User: The target is an IS200/IS605 family transposase from the Terrabacteria group: MPKSCTYVYVHFVWATWDRQPFITPDIEEPIYQCIAEKCHELQCGLLVIGGIADHVHVLARLHPTVSIAKLAKGMKGGSSHLMTHMIKQATPFRWQGCYGAFSVSQSHVRSVNDYIKHQKQRHAQDKLWPLLETCEEYADPNL

The starting minibinder is: MRVEKKIELENLTKEEVERLVRENGIDPANVVVVPDGDEVHVYFSTAEIFRAFLRALYRRMNQ

Backbone model:
């Protein structure tokens, strides 16, 4: 598909199962790299990945043919497959079943990017934006 | 060789890891591959080599 003039940014967030601290320093890079490669595979522009041991944030520019669900499931599924089939782990690895996704206006892309880039510092200092940490299941009021 | 990064892999043999290194243009002088039972332990001299290996591993997973 030819490049189009679309600037649709989505901030994804999801946690490990039961918010267990499964993302240790030694597996964080493999997980993040897998997520980055999935974004590339789906032609979505990855801006930043960040997080701590129990959750991940991704800011991406969607390709016009890729749904929020397709990208989220691709990122979670690809990294889960890597963890369960390729990389040895001290404890079983598992993601939660749901994810949060928030549209990001073009004027806020930089601030959200900085928020995600500094996740470890922000959590250590309790300088969080609570809405952007929300990844619990919710009912869609229009369905 | 100085070691900056390590990864422990399952379901890959030493030979498969070494092939992945060669086929993706990674200088084998910067990578040490040690089989350990059902696992393979892989050591990397730099973070840059490690990330190149991770990209190769991901692409193999999707073939």
């Amino acid at each position: 598909m030819p490049k189009s003039c679309t600037y649709v940014y989505v901030h994804f967030v999801w946690a490990t199962w039961d918010r267990q601290p499964f993302i240790t320093p030694d597996i964080e890079e493999p997980i993040y790299q897998c997520i980055a490669e999935k974004c590339h595979e789906l032609q979505c522009g990855l801006l930043v990945i960040g997080g701590i041991a129990d959750h991940v944030h991704v800011l991406a520019r969607l390709h016009p043919t890729v749904s929020i669900a397709k990208l989220a499931k691709g990122m979670k599924g690809g990294s889960s497959h890597l963890m369960t089939h390729m990389i040895k782990q001290a404890t079983p690895f598992r993601w939660q079943g749901c994810y949060g996704a928030f549209s990001v206006s073009q004027s806020h892309v930089r601030s959200v990017n900085d928020y995600i880039k500094h996740q470890k510092q922000r959590h250590a200092q309790d300088k969080l934006w609570p809405l952007l940490e929300t990844c619990e299941e919710y009912a869609d009021p229009n369905l | 060789m100085r070691v900056e990064k390590k990864i422990e892999l399952e379901n890959l043999t030493k030979e498969e890891v070494e092939r992945l290194v060669r086929e993706n243009g990674i200088d084998p002088a910067n990578v040490v591959v040690v089989p350990d039972g059902d696992e393979v332990h892989v050591y990397f001299s730099t973070a840059e080599i490690f990330r190149a290996f991770l990209r190769a591993l991901y692409r193999r997973m999707n073939q």

Where do they meet?

Advisor: The binder's second helix lies against helical target residues from Glu29 to Glu41 and from His81 to Met86. Its first strand and the following loop run alongside target His85 to Lys88. All structures and binding effects here are inferred by computation, not observed. Each design is built on, and compared with, the running best.

User: What does R55K+R60K do?

Advisor: It is predicted to be neutral, so the starting design stays. In the binder's second helix, Lys55 keeps Arg55's packing against target Glu37 but loses Gln33, and Lys60 gives up a marginal touch on target Met86. Binder Arg59's salt bridge to Glu37 also goes, suggesting these contacts matter little.

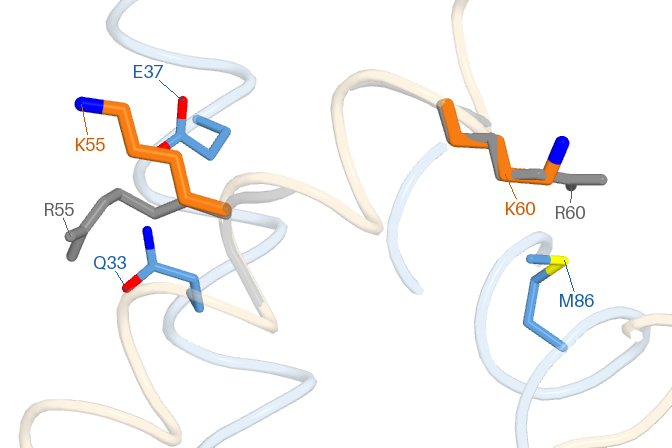
R55K+R60K beside target Gln33, Glu37 and Met86, with old side chains gray, new ones orange and target residues blue. Dashes in these pictures mark polar contacts in a single prediction; the discussion ignores those that don't recur across predictions.

User: And K5D+R59F?

Advisor: It ranks worse, with no reliable pose. Binder Lys5 and Arg59 form salt bridges with target Glu29 and Glu37, which neither replacement can make. Aspartate may also be repelled by Glu29, though the two edits cannot be separated.

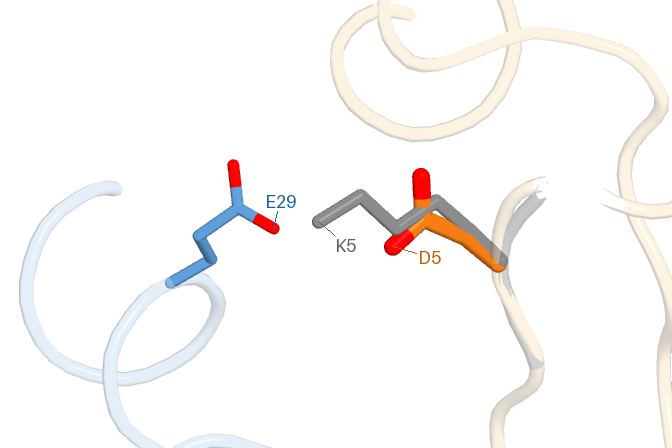
K5D overlaid on the earlier pose, near target Glu29.

User: What about E10K+E39V?

Advisor: Predicted affinity increases greatly, making this the running best. In the binder's loop, Lys10 keeps Glu10's backbone hydrogen bond to target Met86, adds one to Thr84's backbone, and packs along His85, Met86 and Ile87. Lysine may suit the exposed carbonyls at this helix end. On the third strand, Val39 still touches target Lys88 without Glu39's salt bridge, and binder Arg59's bridge disappears too. Either edit could drive the gain.

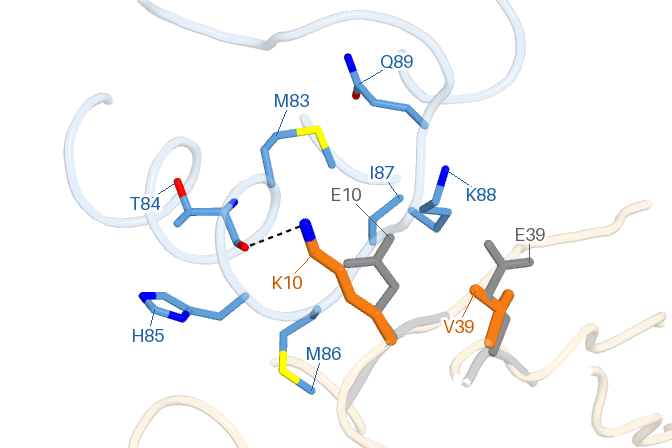
E10K+E39V with target Met83 through Gln89.

User: How does E8Q+L12A fare?

Advisor: Its rank is essentially unchanged, and it is not kept. Binder Gln8 packs against target Lys88 and pairs with its backbone just as Glu8 does. Ala12 loses Leu12's contact with target Met86, while binder Lys10 gains a hydrogen bond to target Met83's backbone, possibly compensating.

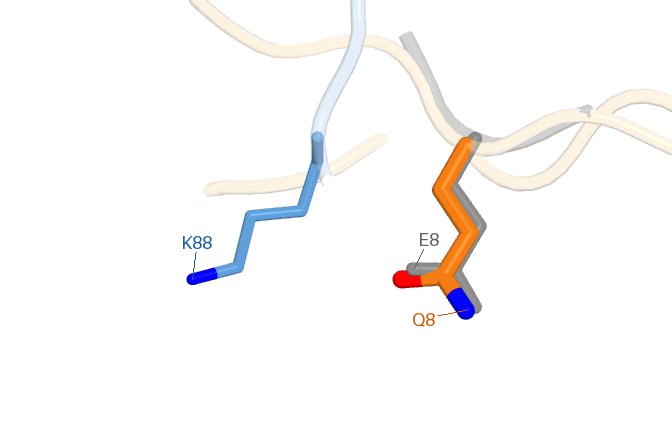
E8Q beside target Lys88.

User: What happens with M61A?

Advisor: It is predicted to be beneficial and becomes the running best. Met61, in the binder's second helix, rests on target His81 and Leu82; Ala61 touches Met86 instead. Binder Leu57 now reaches Leu82, Arg60 packs against Met86, and Lys10 bonds to Met83's backbone. The smaller side chain probably lets the helix settle closer.

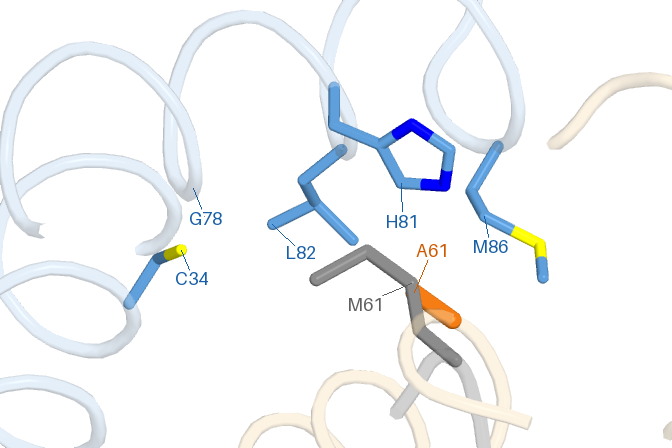
M61A among target Cys34, Gly78, His81, Leu82 and Met86.

User: And R59H?

Advisor: The prediction is neutral, leaving the running best in place. Binder Arg59 has no stable target contact by now, and histidine only grazes target Glu37, so the position appears peripheral.

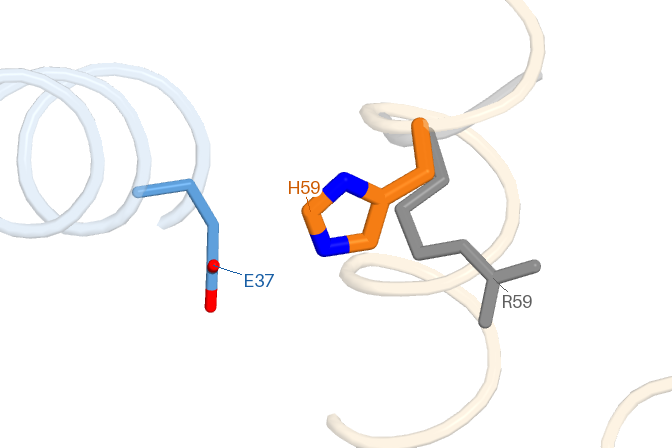
R59H near target Glu37.

User: What does L9R+L54V do?

Advisor: Predicted affinity decreases sharply, and no dependable pose emerges. Binder Leu9, on the first strand, packs against target Ile87, and helical Leu54 covers target Glu29, Pro30 and Gln33. Arginine brings charge to a greasy contact, while valine is shorter and less suited to helices. Either could be responsible.

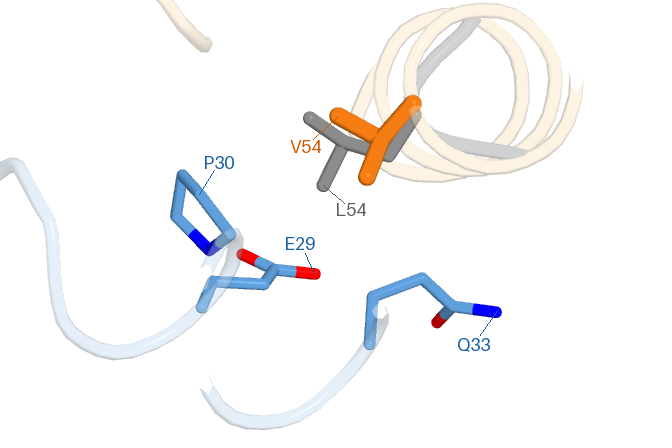
L54V overlaid on the earlier pose, with target Glu29, Pro30 and Gln33.

User: How about R55L+R60M?

Advisor: This design ranks worse. Binder Leu55 and Met60 pack against target Glu37 and Met86 as the arginines do, and binder Arg51 gains a hydrogen bond involving target Gln33. These contacts don't explain the decline, although losing positive charge near acidic Glu37 might.

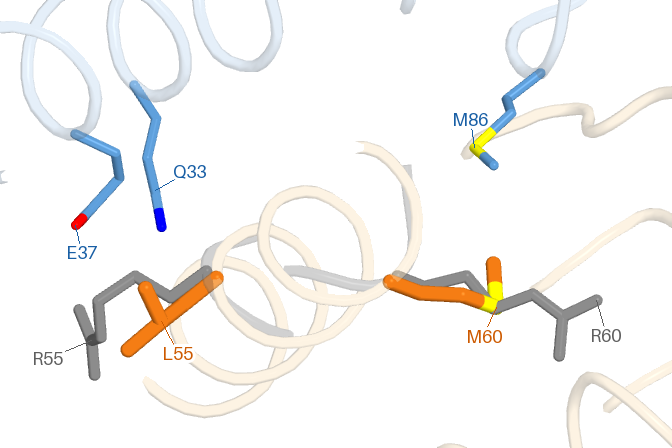
R55L+R60M with target Gln33, Glu37 and Met86.

User: And L9E+L54F?

Advisor: It is predicted to be strongly deleterious, with no trustworthy pose. Binder position 9 again puts a charge where leucine meets target Ile87, and Phe54 may crowd target Pro30 and its neighbors. As before, the edits could disturb the interface or the binder's own fold, and neither is isolated.

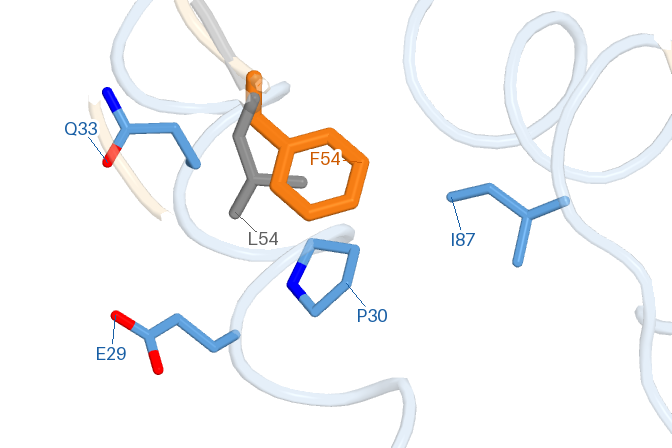
L54F overlaid on the earlier pose, with target Glu29, Pro30, Gln33 and Ile87.

User: What does L57V do?

Advisor: Predicted affinity decreases steeply. Binder Leu57, in the second helix, spans target Leu82 and Met86, but valine reaches only Met86. Neighboring binder Tyr58 also loses target Lys38. Valine seems too short for this hydrophobic patch.

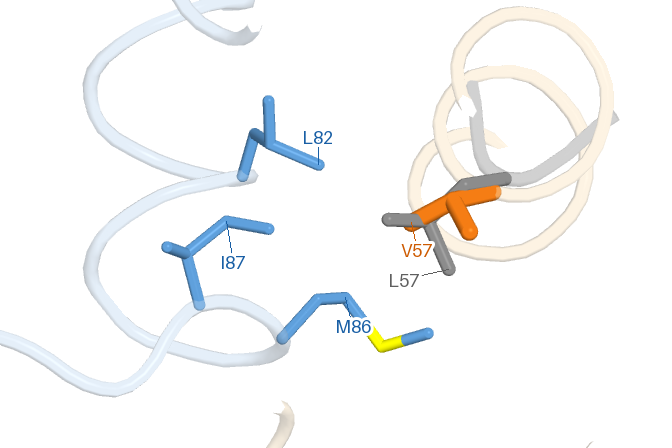
L57V against target Leu82, Met86 and Ile87.

User: And L57F?

Advisor: It ranks far worse. Phenylalanine also keeps target Met86 and loses Leu82. Binder Arg59 regains its salt bridge, but Tyr58's hydrogen bond to target Glu41, Lys10's bond to Met83 and Glu8's packing against Lys88 vanish. With smaller and larger residues both faring poorly, leucine's shape seems to matter.

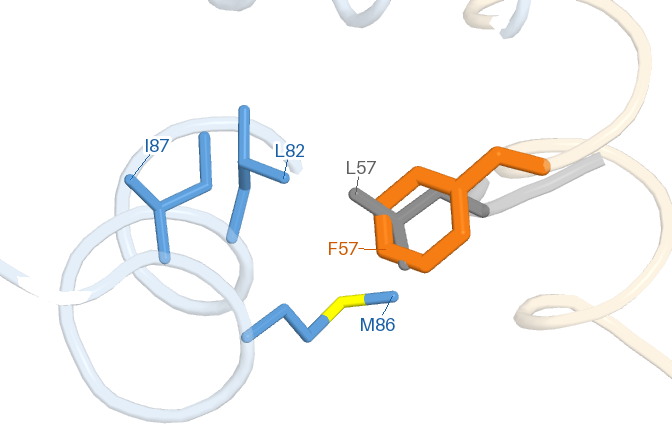
L57F against target Leu82, Met86 and Ile87.

User: What about E8L+R60Y?

Advisor: Predicted affinity increases, and both edits join the running best. Binder Leu8 retains the backbone pairing and packing with target Lys88, while Tyr60 takes over Arg60's contact with target Met86. The partners are unchanged, so the cause is uncertain. Leucine may suit lysine's hydrocarbon stem, or the aromatic ring may suit methionine.

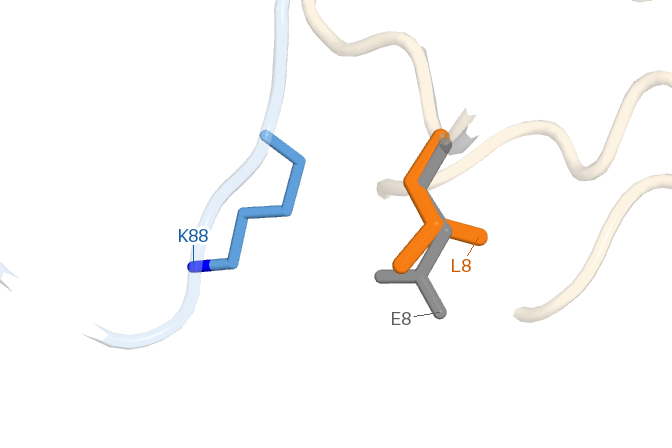
E8L beside target Lys88.

User: How does K5L+L12R fare?

Advisor: It is predicted to be highly deleterious. Binder Leu5 loses Lys5's salt bridge to target Glu29. Arg12 still touches target Met86, but brings charge to a nonpolar partner, and adjacent binder Asn11 loses its hydrogen bond to target His85's backbone. Both edits may contribute.

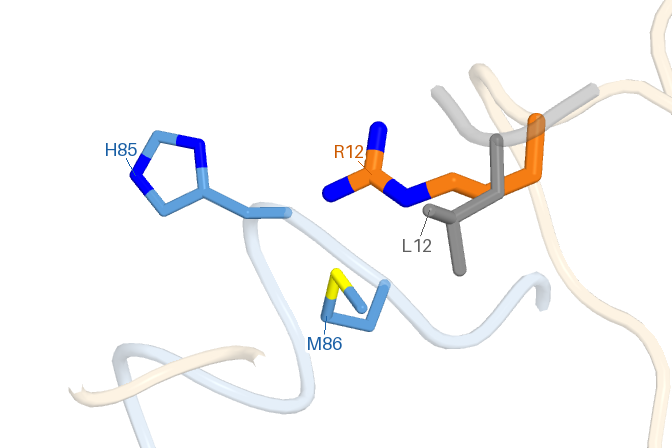
L12R near target His85 and Met86.

User: And K10R+L57F?

Advisor: Predicted affinity decreases greatly. Binder Arg10 keeps Lys10's hydrogen bonds and adds one to target Met83's backbone, but stops packing against Met86 and Ile87. Phe57 trades target Leu82 for Met86, while binder Leu12, Arg55 and Tyr58 lose contacts. L57F alone already ranks far worse, so arginine's own effect is unclear.

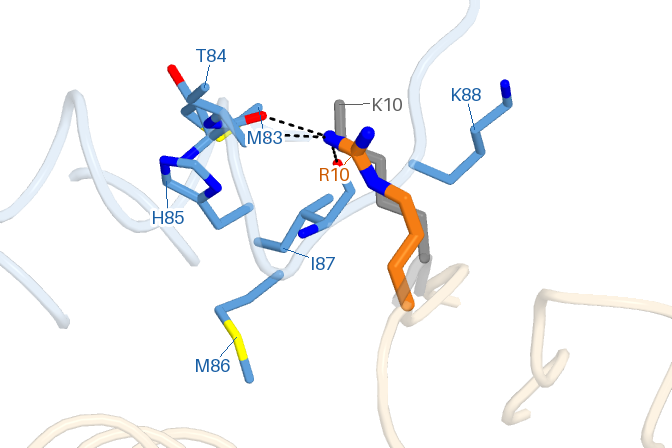
K10R with target Met83 through Lys88.

User: What happens with K10N+Y58T?

Advisor: It ranks much worse. Of binder Lys10's contacts, Asn10 keeps only the backbone pairing with target Met86. Binder Thr58 still touches target Cys34 and Glu37, but lacks tyrosine's packing against Lys38 and hydrogen bond to Glu41. Both replacements probably lack reach, and Arg59's restored salt bridge does not compensate.

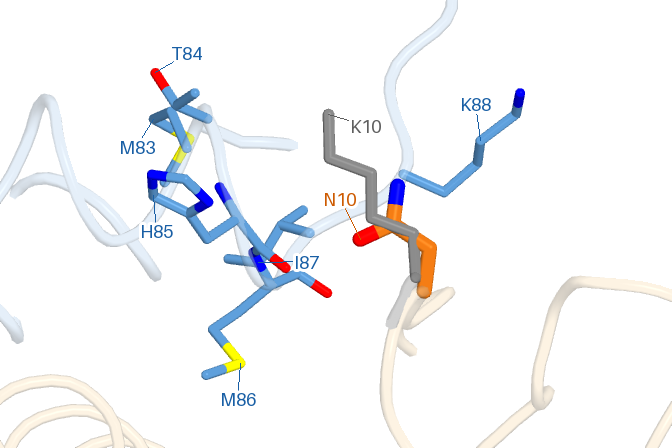
K10N with target Met83 through Lys88.

User: And I7F+A61M?

Advisor: It is predicted to be deleterious. On the binder's first strand, Phe7 keeps target Ile87 but loses Ile7's contact with Pro30. Met61 adds target His81 and Leu82 to alanine's contact with Met86. The decline fits the earlier preference for alanine there, though Phe7 may share responsibility.

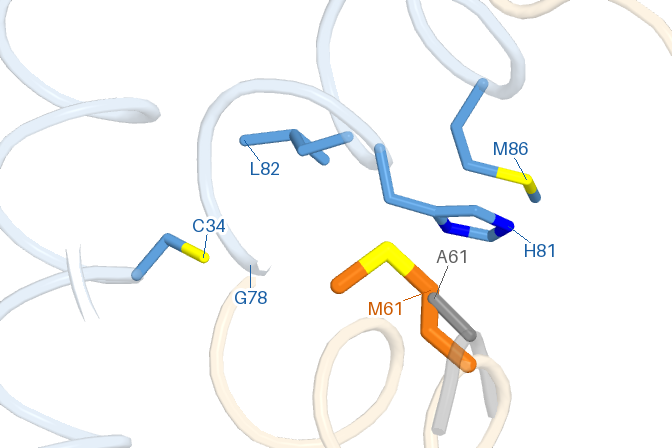
A61M among target Cys34, Gly78, His81, Leu82 and Met86.

User: Which design is best overall?

Advisor: The one carrying E8L+E10K+E39V+R60Y+M61A, which ranks far better than the start and has a confidently predicted interface: MRVEKKILLKNLTKEEVERLVRENGIDPANVVVVPDGDVVHVYFSTAEIFRAFLRALYRYANQ

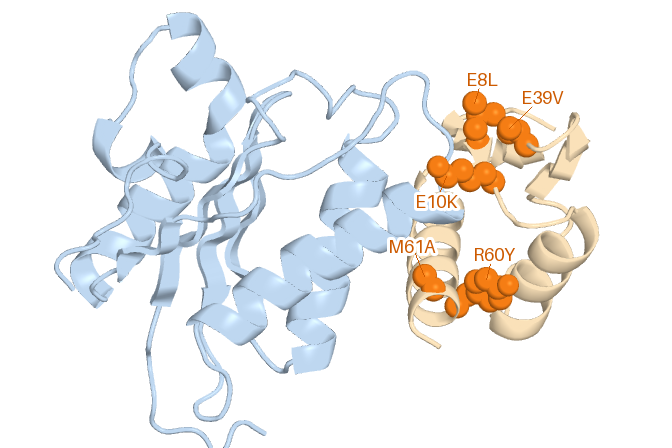
The final complex, with the target pale blue, the binder pale orange and changed side chains as orange spheres.

User: What does this target want from a binder?

Advisor: The predictions favor closely fitted packing around target Leu82, Met86 and Ile87. The clearest preferences, from single edits, are leucine at binder position 57 and alanine over methionine at 61.

Paired edits give less certain support to binder Lys10 along target Thr84 to Lys88, Lys5 opposite Glu29, and Tyr58 reaching Lys38 and Glu41. They also favor aliphatic Ile7, Leu9 and Leu54 near target Pro30 and Ile87, Leu8 and Val39 against Lys88, and Tyr60 against Met86. Binder positions 8 and 10 hold the strand and loop to the target through backbone hydrogen bonds, while position 59 appears tolerant.

The predictions argue against resizing binder Leu57 or adding bulk at 61 and, more tentatively, against charge at 9 or 12, resizing Leu54, shortening Lys10 or Tyr58, and removing the positive charge at 5.